Designing a minibinder against RelE

The target is the addiction module toxin RelE from Bacillales.

Target sequence: MKTLEDLQALVLEKYNVDLRFVEDVKQDIKAINKGHRQTVLLEILKRAKQGPLFKPDGVAESLHGDLHGFARIKSKSLNIRVIYRPVEGRPIRMEVIAIGPRDRKKAYRMAAERLQKFFMEMD

Starting binder sequence: MKKKVKKLFIQKHKDKFTFAIVYKDNSLVIRIASKNDEKEIREILKEANATPELEEEIFKFLKSSNKQRASYPEKQFQ

In silico complex, binder last:
């Protein structure tokens, strides 16, 4: 599993999760060191397996403020955060808005700045 | 004269509704209301220049249990 498309196909097949990315996330992946990109994809896969919906239906917790209704995946080993919106349904949707540095404010600012584009692309 | 709305996005999460108002100049306004505060919800919809017919349609969506999000295109606004 090396590409976003490979990950999308895998989580749909194994977990009935429709994984989507705003266009800006392609650049976020490229900003990650080449040797670490698979680890980030595995963290997303792990969340899809665990249950991407908010507790109690899944494992996620909501962010606050303008990102209310969004969740995060933390990668301790890579100092990276993945921010996504979980959407109930069949399949469940995981809508990724940003992948950014562990600095909580930086990843959140990236996501907040993309909100208009995110809504236009996803809804 | 108020800015013209390009699109309205609404999402539900727990006890709250998020309204994302995108204007024709591409500016974004986010409003969050408690699901039980109908007065606040109507004020937000008035801010977005929703017609009475659109408000009724939106309240049907808000009260539904099977949909978590909706969007309303420019043609539904004044």
């Amino acid at each position: 599993m090396k590409t976003l498309e490979d990950l999308q196909a895998l989580v749909l097949e194994k977990y009935n999760v429709d994984l989507r990315f705003v266009e800006d996330v392609k650049q976020d992946i490229k900003a990650i060191n080449k040797g670490h990109r698979q680890t980030v994809l595995l963290e997303i896969l792990k969340r899809a397996k665990q249950g991407p919906l908010f507790k109690p239906d899944g494992v996620a917790e909501s962010l606050h403020g303008d990102l209310h209704g969004f969740a995060r995946i933390k990668s301790k080993s890579l100092n990276i955060r993945v921010i996504y919106r979980p959407v109930e349904g069949r399949p469940i949707r995981m809508e990724v808005i940003a992948i950014g540095p562990r600095d909580r404010k930086k990843a959140y600012r990236m996501a907040a700045e993309r909100l208009q584009k995110f809504f236009m692309e996803m809804d | 004269m108020k800015k013209k709305v390009k699109k309205l996005f609404i999402q539900k999460h727990k006890d709250k509704f998020t309204f994302a108002i995108v204007y024709k100049d591409n500016s974004l306004v986010i409003r969050i209301a408690s699901k039980n505060d109908e007065k606040e919800i109507r004020e937000i919809l008035k801010e977005a220049n929703a017609t009475p017919e659109l408000e009724e349609e939106i309240f049907k969506f808000l009260k539904s249990s099977n949909k978590q999000r909706a969007s309303y295109p420019e043609k539904q606004f004044q």

All structures and binding effects here are computed estimates, presumably reasonable, but never measured.

1. Q: What does H13F do to the binder's predicted affinity for RelE? A: It lowers it sharply. Binder His13, on strand 1, rests against target Phe54, His68 and Gly69, but with Phe13 the binder cannot be placed reliably. Phenylalanine offers a ring without histidine's nitrogens, which suggests that a ring alone is not enough here.

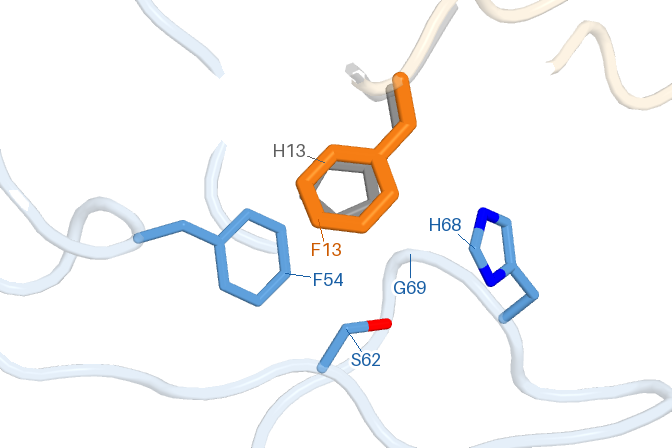
H13F, with the old side chain in gray, the new one in orange, and target Phe54, Ser62, His68 and Gly69 in blue. These views use one predicted model apiece and draw its polar contacts as dashes; the description keeps to bonds found in a majority of the models.

2. Q: Is the H13E variant predicted to be a poorer binder than the working design? A: Yes, far poorer. A flexible, negatively charged side chain replaces the ring lying against target Phe54, His68 and Gly69, and no dependable complex emerges. Glutamate probably cannot supply the flat surface this patch suits.

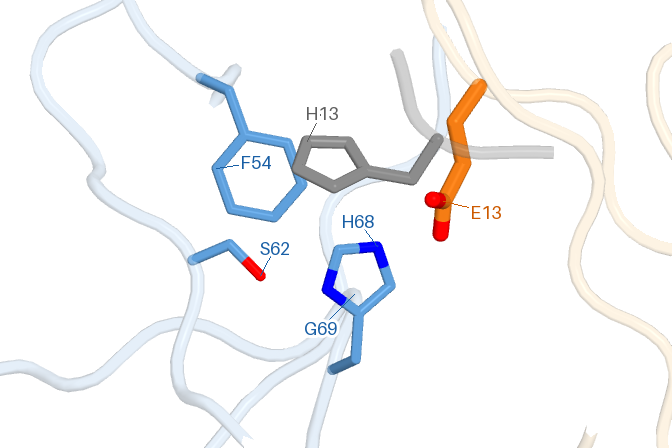
H13E beside target Phe54, Ser62, His68 and Gly69.

3. Q: Assume I30H is introduced. Is binding predicted to drop? A: Yes, steeply. Binder Ile30, on strand 3, sits against target Asp66, whereas the variant's placement is uncertain. Although that neighbor is charged, a branched hydrocarbon seems to fit better than a polar ring.

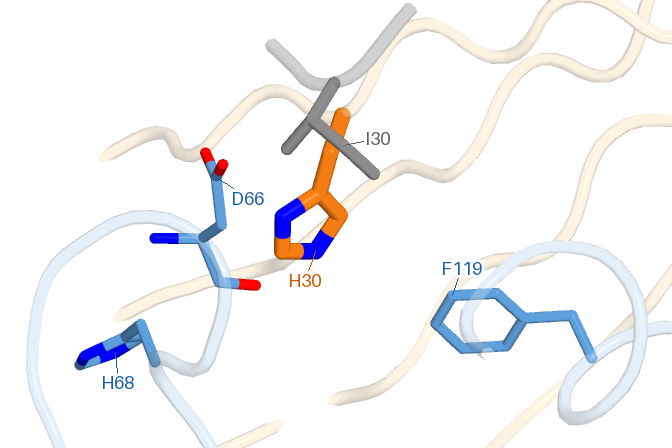
I30H near target Asp66, His68 and Phe119.

4. Q: Which word fits the I30Y variant's predicted binding, stronger or weaker? A: Weaker. Tyrosine puts a broad ring where isoleucine meets target Asp66, and again the bound arrangement is unclear. Rings may be the wrong shape here, but size cannot be the whole story, since the smaller histidine fares worse.

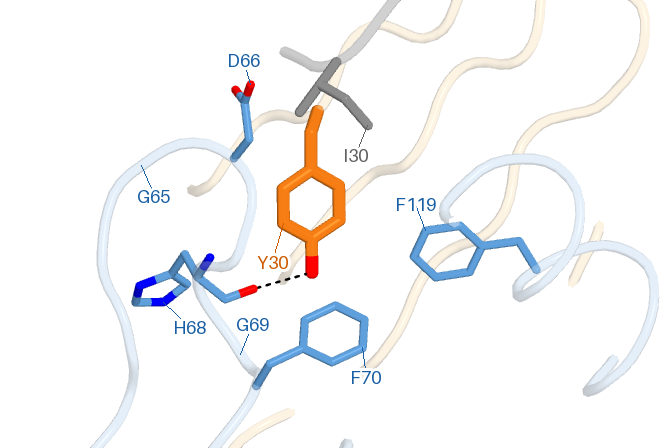
I30Y among target residues including Asp66, His68 and Phe119.

5. Q: What does Q11E do to the modelled affinity? A: It lowers it. Binder Gln11, on strand 1, hydrogen-bonds to target Arg85 and the backbone of target His68. Glu11 lies against Arg85 and forms a salt bridge with it, but loses the backbone bond, and binder His13 loses its contacts with target Phe54, His68 and Gly69. These losses apparently outweigh both the bridge and the new contacts of binder Lys7 and Ser71 with target Asp123 and binder Ile30 with target Phe119.

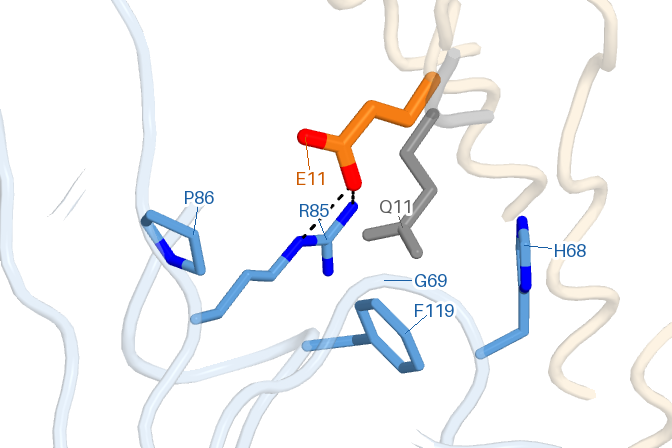
Q11E with target His68, Gly69, Arg85, Pro86 and Phe119.

6. Q: Is the A20F variant expected to bind more poorly than the working design? A: Yes, much more poorly. The methyl group of binder Ala20, on strand 2, touches target Phe119. With Phe20 there is no trustworthy bound structure, possibly because the space is too tight for a second ring.

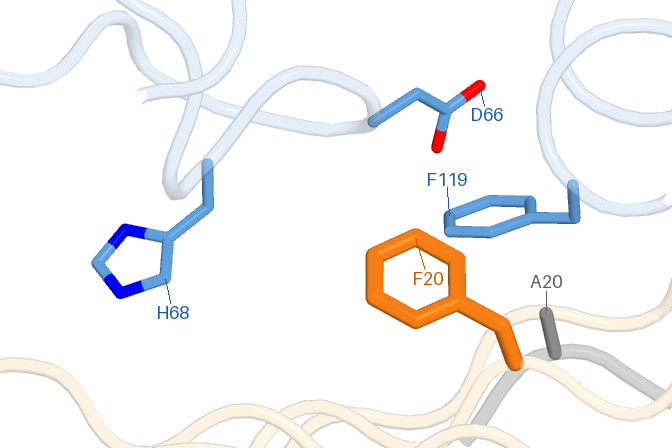
A20F alongside target Asp66, His68 and Phe119.

7. Q: Suppose A20M is made. Does predicted binding fall? A: Yes, a long way. Methionine is hydrophobic and more flexible than phenylalanine, yet it too leaves the binder without a clear position on the target. The contact with target Phe119 seems to call for a small side chain.

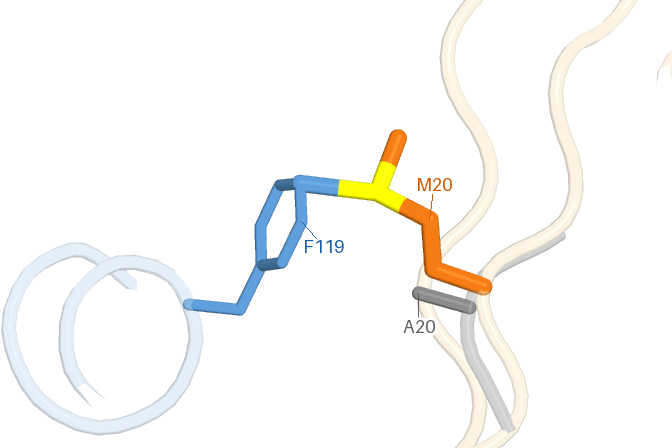
A20M next to target Phe119.

8. Q: Stronger or weaker: how does the R69K variant's computed binding compare? A: Stronger, and R69K joins the working design. Binder Arg69, on strand 4, forms salt bridges with target Glu95 and Asp123, but also lies near the positive target residues Arg85 and Arg93. Lys69 keeps both bridges and the contact with target Val87. It remains near both arginines but no longer presses against Arg85, which may ease repulsion. Binder Gln68 also gains contact with target Val87 and a hydrogen bond to the backbone of target Glu88.

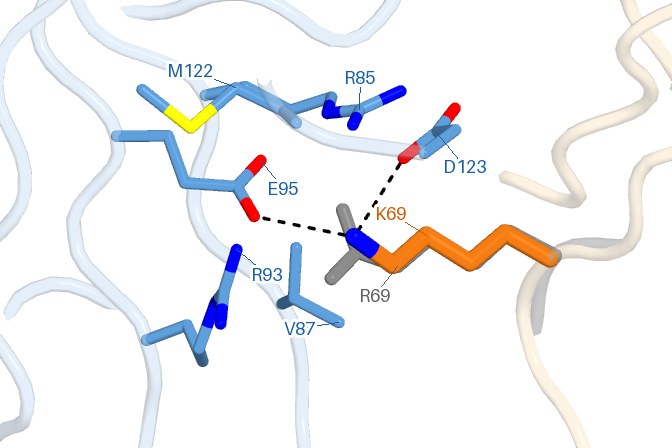
R69K amid target Arg85, Val87, Arg93, Glu95 and Asp123.

9. Q: What does Q11F do to the predicted affinity? A: It raises it greatly, and Q11F is carried forward with R69K. Binder position 11 trades its hydrogen bonds to target His68 and Arg85 for a ring lying against target Gly69 and Arg85. An aromatic face can cover glycine's exposed backbone and pair well with arginine, which plausibly explains the gain. Elsewhere, binder Leu28 reaches target Phe119, while target Asp123 exchanges its link to binder Lys69 for a salt bridge with binder Lys7 and a hydrogen bond with binder Ser71.

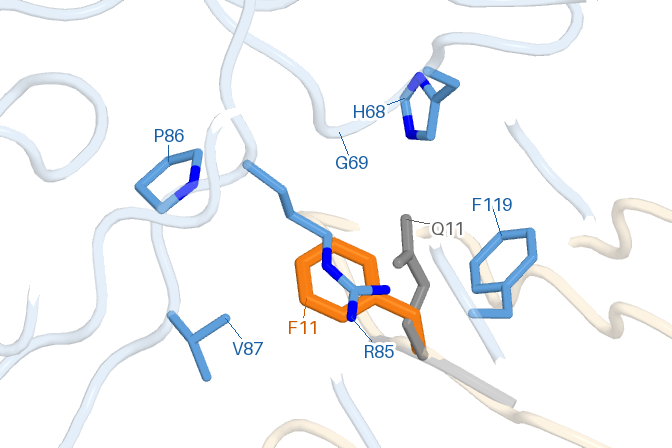
Q11F near target residues including His68, Gly69 and Arg85.

10. Q: Is the V22H variant modelled as a poorer binder than the working design? A: Yes, by a wide margin. Binder Val22, on strand 2, touches target Gln116. His22 keeps that contact and adds a hydrogen bond, and binder Ile32 meets target His68. However, binder Lys7 and Ser71 lose their bonds to target Asp123, and binder Lys69 leaves target Val87. The larger side chain may shift the binder, gaining one bond at the cost of others.

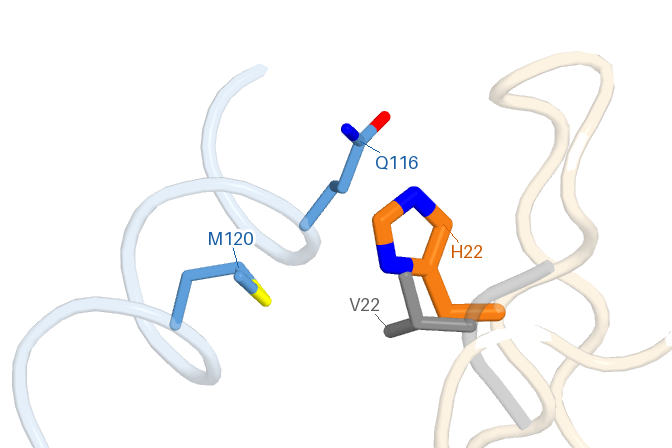
V22H beside target Gln116 and Met120.

11. Q: Assume H13W is introduced. Is binding expected to drop? A: No, it is predicted to stay about level, and the working design keeps His13. Both rings contact target Phe54, Ser62, His68 and Gly69. Changes elsewhere seem to balance: for example, binder Lys14 gains target Phe54, while binder Lys7 loses its bridge to target Asp123. Tryptophan and histidine share a ring NH that phenylalanine and glutamate lack. That may matter, though no hydrogen bond appears at this position to support the idea.

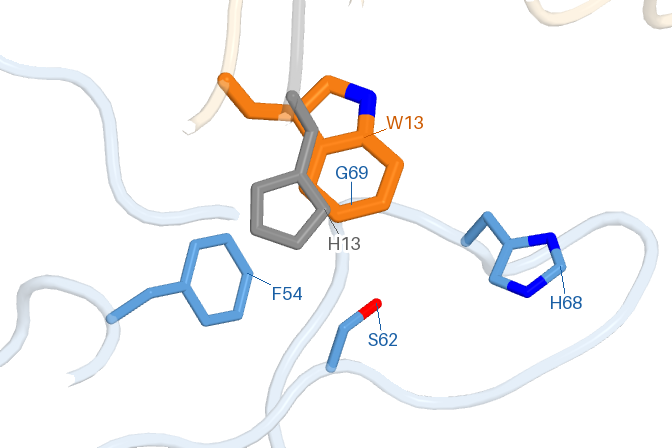
H13W with target Phe54, Ser62, His68 and Gly69.

12. Q: Is the N26E variant's predicted binding stronger or weaker? A: Neither; it is about equal, so Asn26 stays. This binder residue on strand 3 hydrogen-bonds to target Gln116, which glutamate only grazes. That bond appears to contribute little.

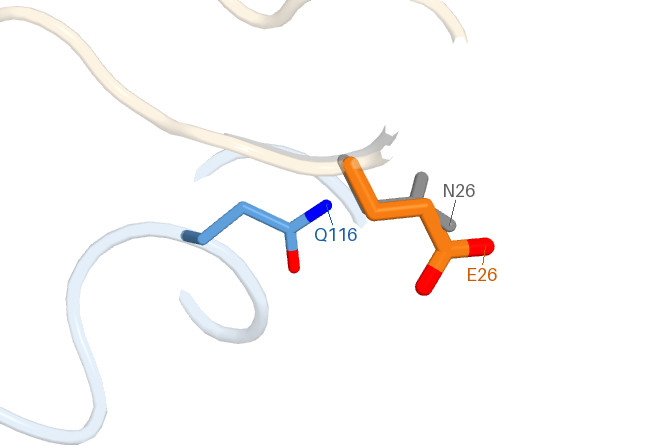
N26E next to target Gln116.

13. Q: What does K69R do to the computed affinity, now that the binder has Phe11? A: It lowers it, and the working design retains lysine. Binder Arg69 regains its salt bridge to target Asp123 and keeps its contacts with target Val87 and Glu95, so the contacts do not explain the decline. Perhaps arginine's broader charged group sits less comfortably near target Arg85 and Arg93.

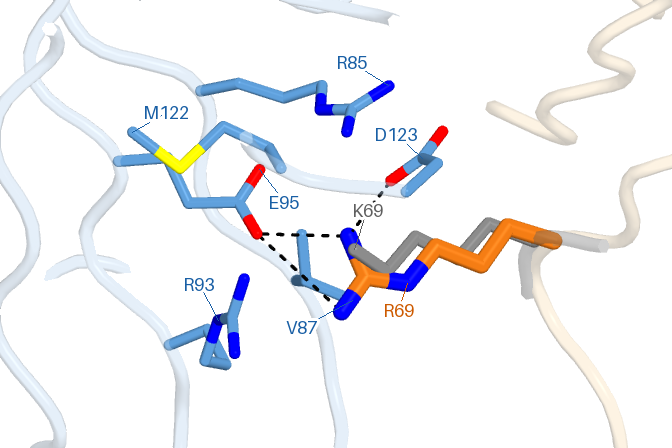
K69R among target Arg85, Val87, Arg93, Glu95 and Asp123.

14. Q: Is the M1E variant predicted to be a poorer binder than the working design? A: No, a roughly equivalent one, and the replacement is not kept. Binder position 1 lies in a loop where neither side chain makes lasting contact with the target, which probably explains the indifference.

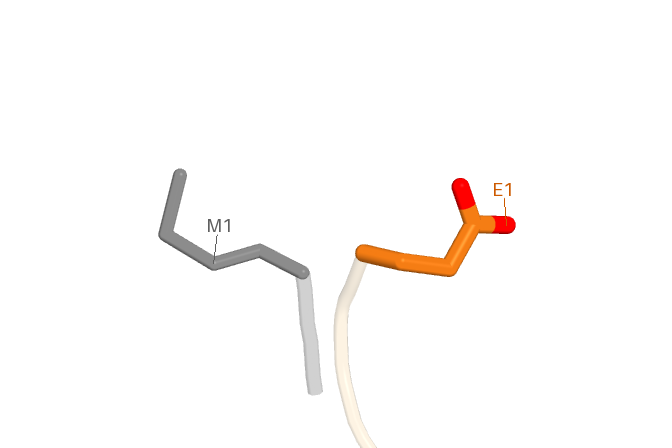
M1E, with no target residue close enough to be drawn.

15. Q: Suppose A20L is introduced. Is binding predicted to drop? A: Yes, severely. With leucine in place of the alanine touching target Phe119, the binder cannot be positioned with confidence. Aromatic, flexible and branched replacements all fare badly here, pointing to a lack of room.

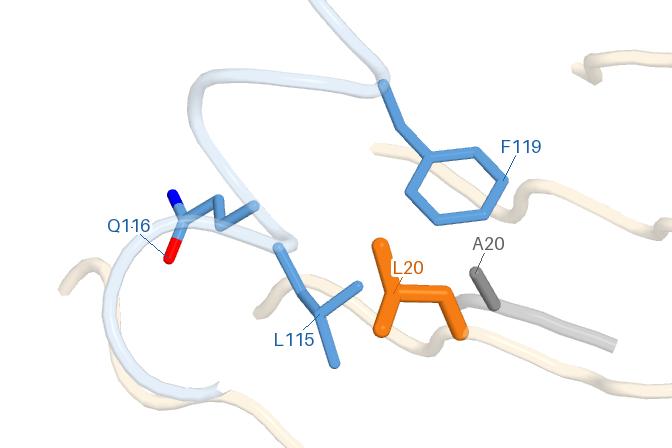
A20L near target Leu115, Gln116 and Phe119.

16. Q: Which describes the L28Q variant's expected binding, stronger or weaker? A: Much weaker. Binder Leu28, on strand 3, nestles against Leu115, Gln116 and Phe119 on a target helix, while the variant yields no reliable complex. Glutamine is similar in size, so its polar amide is the likely mismatch with this largely hydrophobic patch.

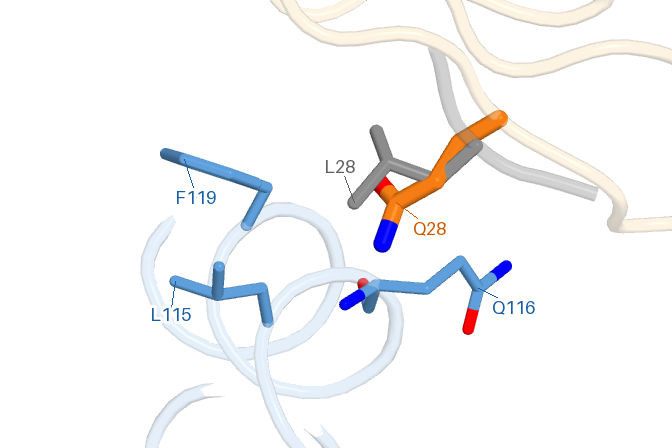
L28Q, laid onto the working design's pose, with target Leu115, Gln116 and Phe119.

The best design overall carries Q11F and R69K. It is predicted to bind far better than the starting binder, with a confidently modelled interface.

Final binder sequence: MKKKVKKLFIFKHKDKFTFAIVYKDNSLVIRIASKNDEKEIREILKEANATPELEEEIFKFLKSSNKQKASYPEKQFQ

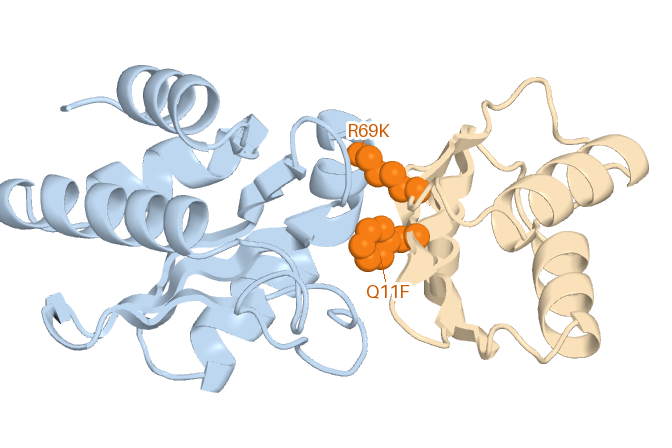
The whole final complex, with the target pale blue, the binder pale orange, and the Q11F and R69K side chains as orange spheres.

Against RelE, the predictions favor closely fitted side chains along the binder's strands. Binder position 11 does best with phenylalanine against target Gly69 and Arg85, and position 13 with histidine or tryptophan against target Phe54 and His68. Facing the target helix that bears Leu115, Gln116 and Phe119, they favor a small Ala20, a compact Val22 and a hydrophobic Leu28 in the binder. Binder position 30 suits isoleucine beside target Asp66, and position 69 suits lysine paired with target Glu95. Binder positions 1 and 26 both tolerate glutamate.

The predictions argue against giving the binder bulk at 20, histidine at 22, a polar amide at 28, rings at 30, glutamate at 11 or 13, phenylalanine at 13, or arginine at 69. They also favor judging any new hydrogen bond or salt bridge by the whole interface, since a variant can gain one and still be predicted to bind less well.